Nanobody mutations at the surface of a Halopelagius DUF7344 protein

The target is a DUF7344 domain-containing protein from Halopelagius, possibly a single domain of it: MAVPTQRITEELISPADLTEDEYYRLLSDERRRIVLQTLTDLELPLSVSELAREVAERETESDAGASVPEIRSVETDLHHVHLPLLDDHGIVEYDWQANHIRRS

The starting binder is a 118-residue nanobody (VHH): QVQLVQSGGGLVQAGGSLRLSCAASVRDFSYYFFGWYRQAPGKQRELVADISLRGRTRYADSGKGRFTISRDNAKNTVYLQMNRLKPEDTAVYYCHAVDDGADPSYAWGQGTQVTVSS

The site is mostly helical, drawing on target residues 17–32 and 77–97, and mixes acidic side chains with arginines, histidines and nonpolar groups. Numbering is sequential along each chain, not by an antibody scheme. Structures and outcomes are computed rather than measured, with effects on binding predicted from modelled interfaces. All mutations are in the nanobody, and each design is compared with its parent, the best design so far.

(1) The first design has proline in place of Asp99 in CDR3. The starting nanobody cannot be placed reliably on the target, so its residues have no assignable contacts. Predicted binding is essentially unchanged. The placement stays uncertain, and the mutation is not kept.

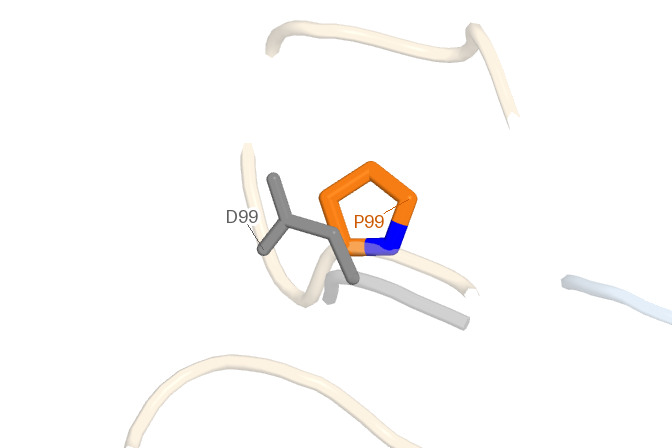
Proline in place of Asp99, with no target residue near enough to draw; close-ups show the old side chain gray, the new one orange and target residues blue. Throughout, dashed lines are the polar contacts of just the one model drawn; a bond that most other predictions lack is treated as absent in the text.

(2) Alanine in place of Arg58 removes a long, positive side chain from CDR2. The design ranks worse. Losing that charge could be costly against an acidic target, but no dependable model confirms it.

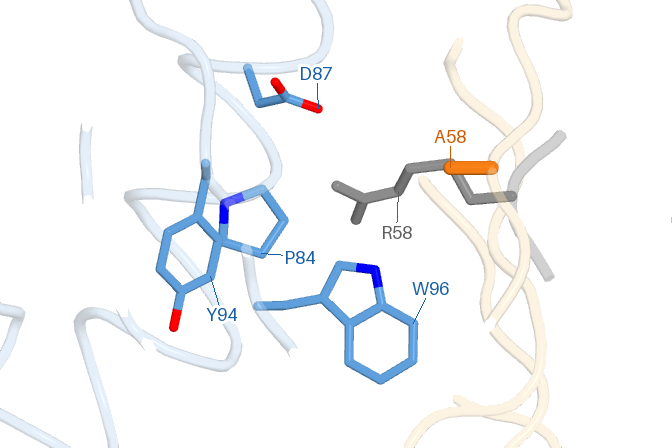
Alanine in place of Arg58, with target Pro84, Asp87, Tyr94 and Trp96.

(3) This design combines aspartate in place of Ser52 and phenylalanine in place of Leu53, both in CDR2, with histidine in place of Asp100 in CDR3. Predicted binding is reduced. The interface remains undefined, and no single mutation can be blamed.

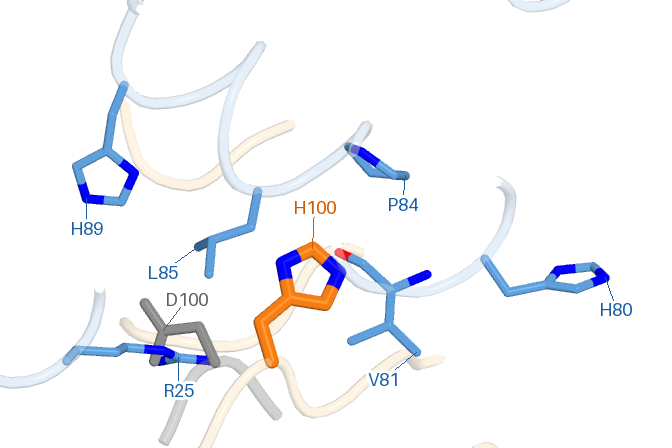
Histidine in place of Asp100, with target Arg25, Leu85 and His89 among those drawn.

(4) Aspartate in place of Arg54 reverses a charge in CDR2. It ranks below the parent. Repulsion by the target's carboxylates is plausible, although the nanobody's position is unresolved.

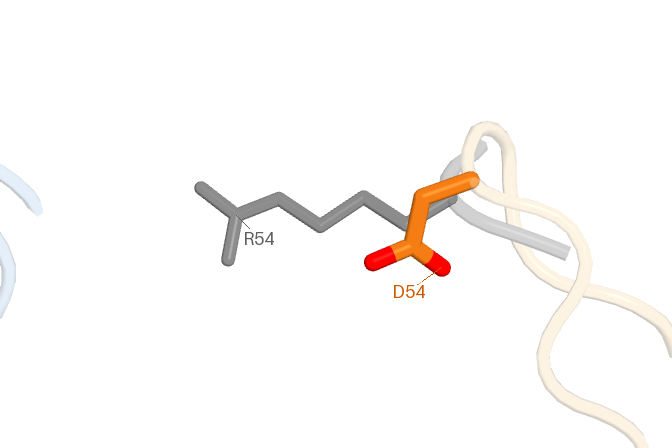
Aspartate in place of Arg54, with the old binder overlaid on the new pose and no target residue near enough to draw.

(5) In CDR1, glutamine in place of Tyr31 trades an aromatic ring for a flexible amide. The ranking hardly moves. No reliable interface emerges, and the tyrosine stays.

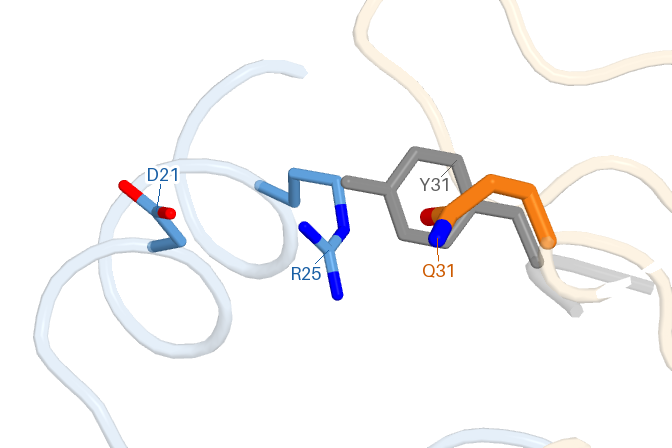
Glutamine in place of Tyr31, with target Asp21 and Arg25.

(6) Phenylalanine in place of Arg58 keeps bulk while removing charge. This design ranks worse, again without a trustworthy placement. Since alanine also lowers the ranking, arginine may offer charge or reach that neither replacement supplies.

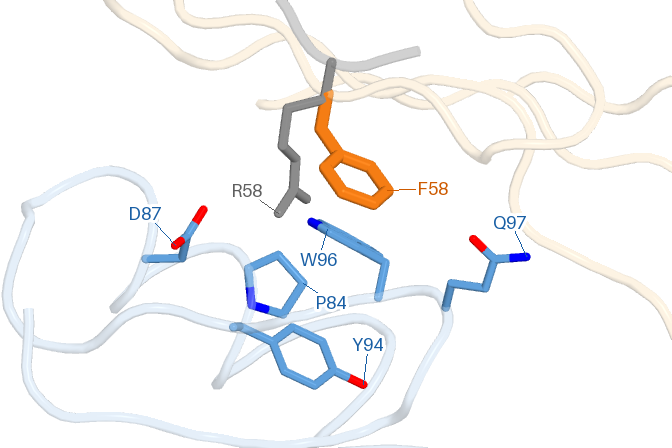
Phenylalanine in place of Arg58, with target Asp87, Tyr94 and Trp96 among those drawn.

(7) Mutations span all three CDRs: tryptophan in place of Phe33, aspartate in place of Arg54 and asparagine in place of Asp100. Predicted binding is reduced, and no contacts can be assigned. Asp54 is already unfavorable alone, so little can be inferred about the other two.

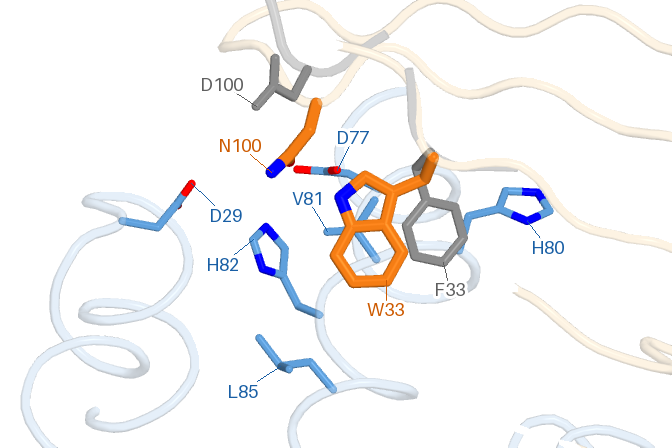
Asparagine in place of Asp100 and tryptophan in place of Phe33, with the old binder overlaid on the new pose, near target Asp29, Val81 and Leu85.

(8) Leucine in place of Asp100 makes this CDR3 position nonpolar. The result is a worse ranking. The carboxylate may be useful, as every design lacking it has ranked lower, but the uncertain model identifies no partner.

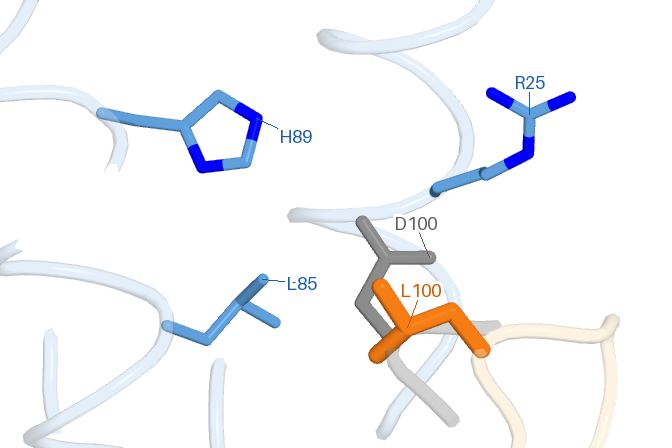
Leucine in place of Asp100, with target Arg25, Leu85 and His89.

(9) Still built on the starting nanobody, this design has threonine in place of Ser52 and lysine in place of Arg56 in CDR2, and serine in place of Ala102 in CDR3. Predicted binding is improved, and it becomes the parent. A defined interface now appears. Thr52 rests against target Asp88 and hydrogen-bonds to it, Lys56 forms a salt bridge with target Asp87, and Ser102 lies against target Ser28, making a backbone hydrogen bond. A hydroxyl and an amine suit the neighboring carboxylates, but the credit cannot be divided among the mutations.

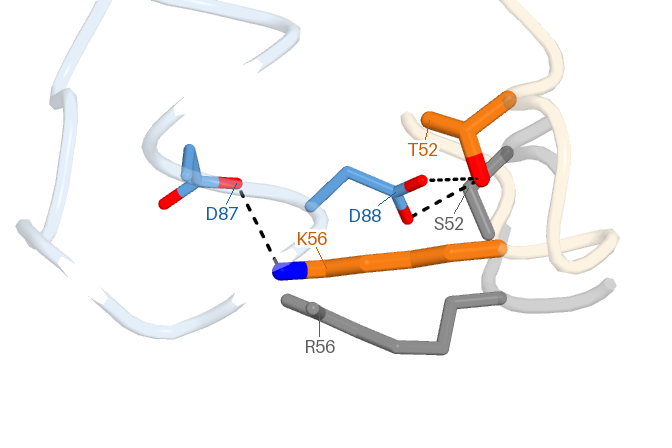
Lysine in place of Arg56 and threonine in place of Ser52, with target Asp87 and Asp88.

(10) The next mutation is threonine in place of Gly101, a CDR3 residue whose backbone hydrogen-bonds to target Arg32. The design ranks better and is carried forward. Thr101 only grazes target Asp29, Val81 and His82, but contacts change around it. Ser102 gains backbone and side-chain hydrogen bonds to target Asp29, and Arg54 gains a backbone hydrogen bond to target Asp88. Framework Tyr37 loses target His80, and binder Ala60 loses target Trp96. Threonine, being less flexible than glycine, probably acts by reshaping the loop.

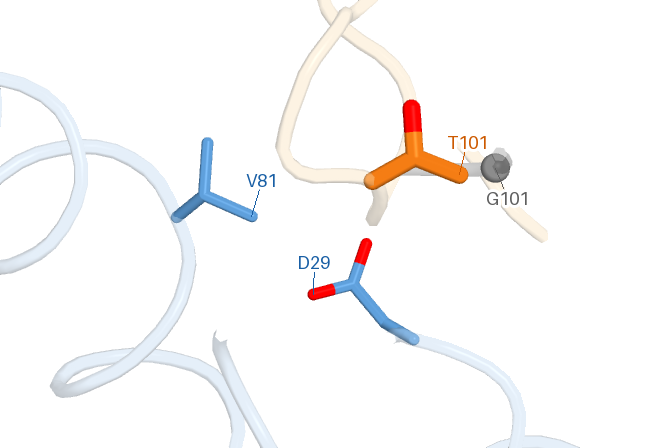
Threonine in place of Gly101, with the old binder overlaid on the new pose, beside target Asp29 and Val81.

(11) This design has valine in place of Phe33, tyrosine in place of Lys56 and glutamine in place of Ser102. In the parent, Phe33 sits against target Val81, Pro84 and Leu85, Lys56 pairs with target Asp87, and Ser102 hydrogen-bonds to target Asp29 and His82. Predicted binding falls sharply, and the defined interface disappears. Nonpolar, ionic and hydrogen-bonding contacts are all disturbed together, so their costs cannot be separated.

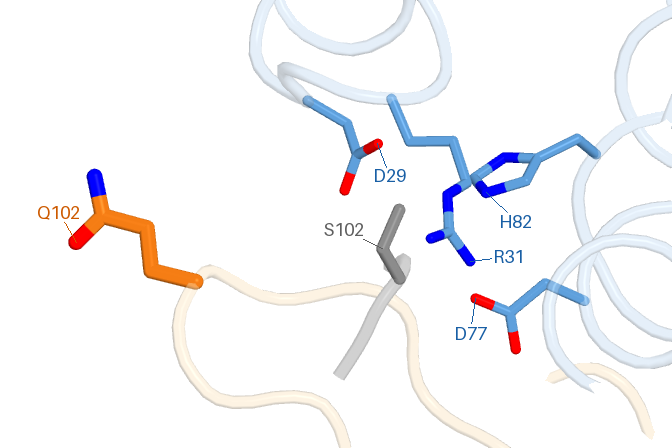
Glutamine in place of Ser102, overlaid on the earlier pose, with target Asp29, Arg31, Asp77 and His82.

(12) Methionine in place of Tyr59 alters a CDR2 residue that only brushes target Trp96. The design ranks about level with the parent and is set aside. Methionine makes similarly faint contact, suggesting that the ring contributes little.

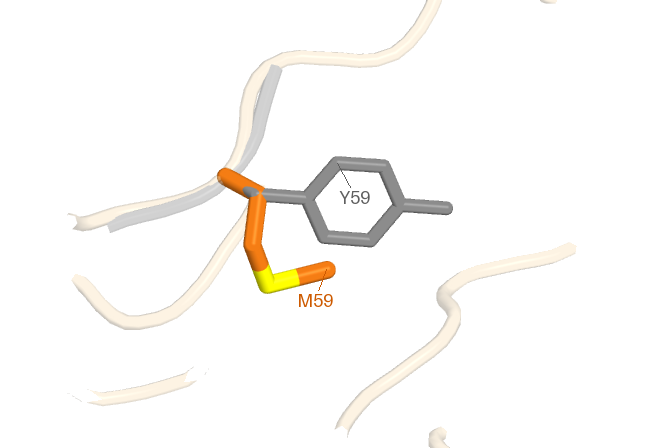
Methionine in place of Tyr59, with no target residue near enough to draw.

(13) Proline in place of Tyr59 constrains the backbone at the same marginal contact. Predicted binding is effectively unchanged, so the parent stands. Pro59 also just reaches target Trp96, and binder Leu53 gains a backbone hydrogen bond to target Asp88 without evident benefit. Position 59 appears tolerant.

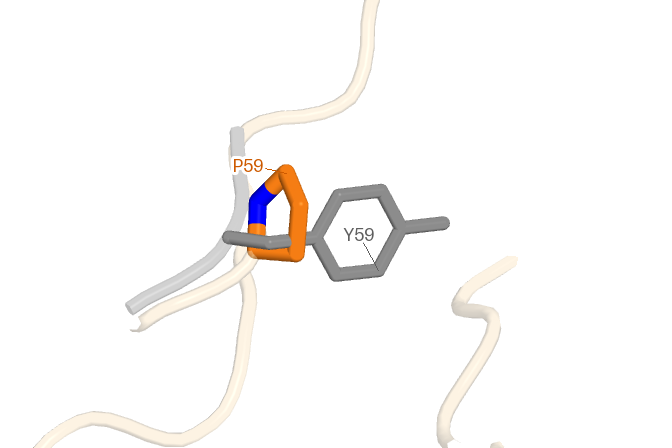
Proline in place of Tyr59, with no target residue near enough to draw.

(14) Aspartate in place of Ser102 changes the hydroxyl that bonds to target Asp29 and His82. The design ranks far worse and can no longer be positioned with confidence. The larger side chain probably fits poorly, and its charge may be repelled by Asp29.

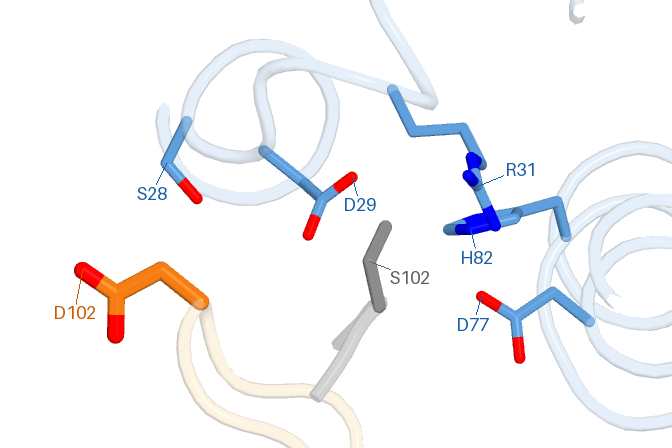
Aspartate in place of Ser102, overlaid on the earlier pose, with target Asp29, Asp77 and His82 among those drawn.

(15) Asparagine in place of Ser102 presents a neutral amide to the same target partners, Asp29 and His82. Predicted binding is greatly reduced. The nanobody shifts, leaving Asn102 with only a backbone hydrogen bond to target Ser28. Arg54 loses its backbone bond to target Asp88 and its contact with target His89, while Tyr37 and Ala60 regain the contacts they had in design 9. Charge alone therefore cannot explain this position, which seems to require serine's small size and hydroxyl geometry.

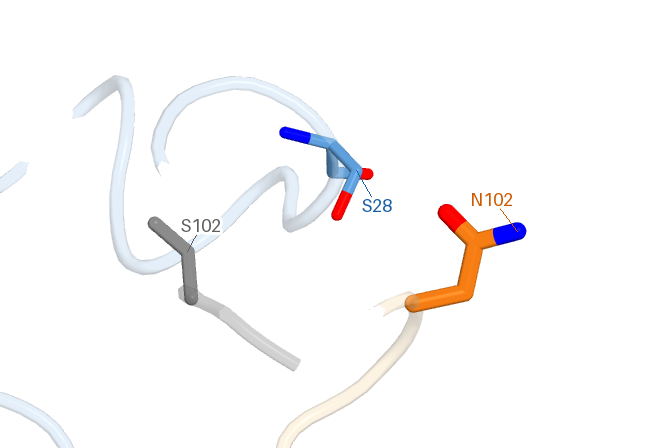
Asparagine in place of Ser102, with the old binder overlaid on the new pose, beside target Ser28.

(16) Here the mutations are isoleucine in place of Tyr31, lysine in place of Arg54 and aspartate in place of Ser102. Tyr31 leans on target Arg25, and Ser102 bonds to target Asp29 and His82. Arg54 forms a salt bridge with target Glu22, hydrogen-bonds to the backbone of target Asp17, and contacts target Asp88 and His89. The ranking drops steeply, and the placement becomes unreliable. Asp102 does this alone, so the effects of Ile31 and Lys54 remain unknown.

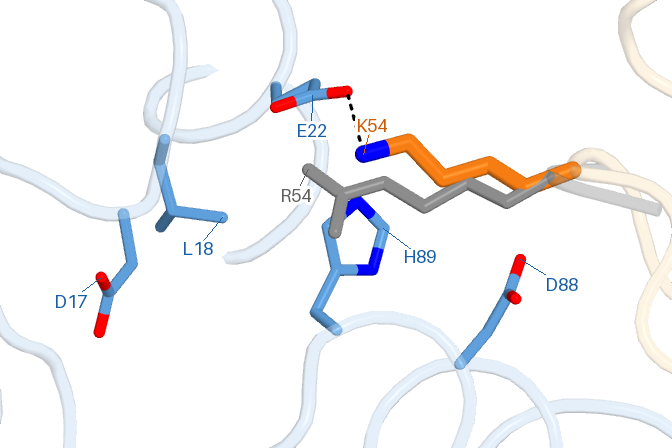
Lysine in place of Arg54, with target Asp17, Leu18, Glu22, Asp88 and His89.

(17) Threonine in place of Lys56 changes the residue paired with target Asp87. This design ranks far worse, with no dependable interface. Short, neutral threonine cannot form the salt bridge, which likely helps anchor CDR2.

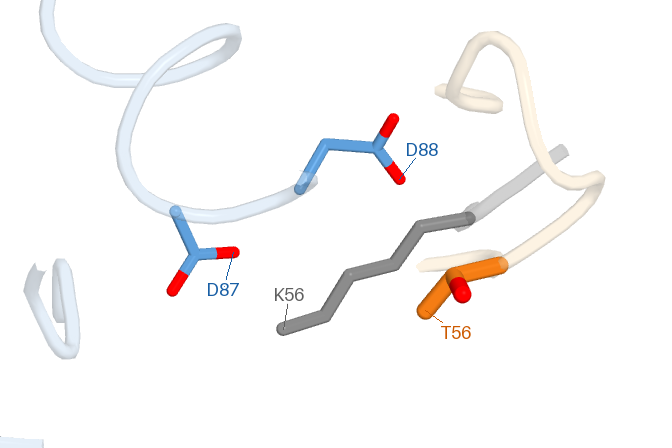
Threonine in place of Lys56, with target Asp87 and Asp88.

(18) The design carries tyrosine in place of Phe33, leucine in place of Tyr59 and asparagine in place of Ser102. The parent residues contact, respectively, the target's Val81–Pro84–Leu85 patch, the edge of its Trp96, and its Asp29 and His82. Predicted binding is much reduced, and the pose becomes uncertain. Asn102 could account for the drop, so a penalty for adding a hydroxyl at position 33 is possible but unproven.

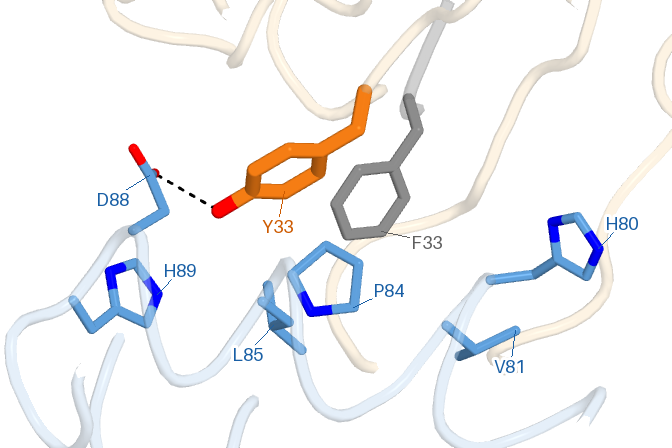
Tyrosine in place of Phe33, with target Val81, Pro84 and Leu85 among those drawn.

(19) Leucine in place of Val98 lengthens a CDR3 side chain that scarcely reaches target Val81. Predicted binding is greatly improved, and the mutation is kept. Leu98 fits against target His80 and Val81. Binder Pro104 also settles onto Val81, while Asp103 and Leu53 gain backbone hydrogen bonds to target Asp77 and Asp88, respectively. The extra carbon probably fills a gap and draws CDR3 closer.

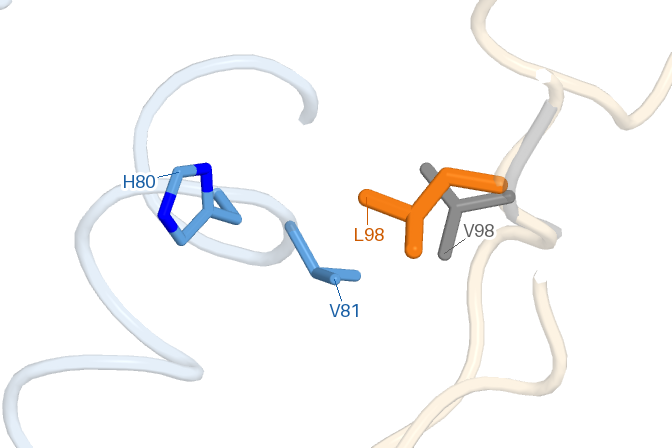
Leucine in place of Val98, with target His80 and Val81.

Design 19 is the best overall and ranks far above the start, with a confidently predicted interface. It carries Thr52, Lys56, Leu98, Thr101 and Ser102: QVQLVQSGGGLVQAGGSLRLSCAASVRDFSYYFFGWYRQAPGKQRELVADITLRGKTRYADSGKGRFTISRDNAKNTVYLQMNRLKPEDTAVYYCHALDDTSDPSYAWGQGTQVTVSS

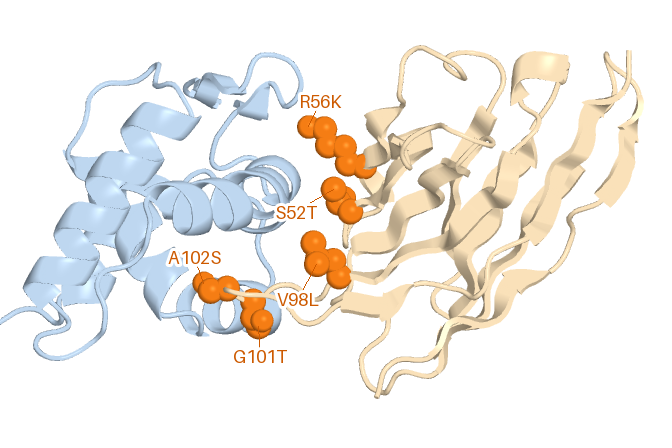
The final complex, with the target pale blue, the binder pale orange and side chains that differ from the start as orange spheres.

The predictions favor a binder that covers the target's nonpolar patch and complements the charges around it. Binder Phe33, Leu53, Leu98 and Pro104 together cover target His80, Val81, Pro84 and Leu85, with leucine preferred over valine at 98. In CDR2, the model favors positive side chains at 54 and 56, facing target Glu22 and Asp87, and places the Thr52 hydroxyl at target Asp88. Binder Arg58 and framework Leu47 rest on target Trp96, while Tyr31 and Asp100 meet target Arg25, the latter through a salt bridge. In CDR3, threonine is preferred over glycine at 101, and position 102 calls for serine's small hydroxyl beside target Asp29 and His82.

The predictions argue most strongly against aspartate or asparagine at 102 and against losing the charge at 56. Weaker evidence, from designs without a reliable pose, disfavors aspartate at 54, alanine or phenylalanine at 58, and leucine at 100. Position 59 tolerates methionine or proline but gains nothing from either.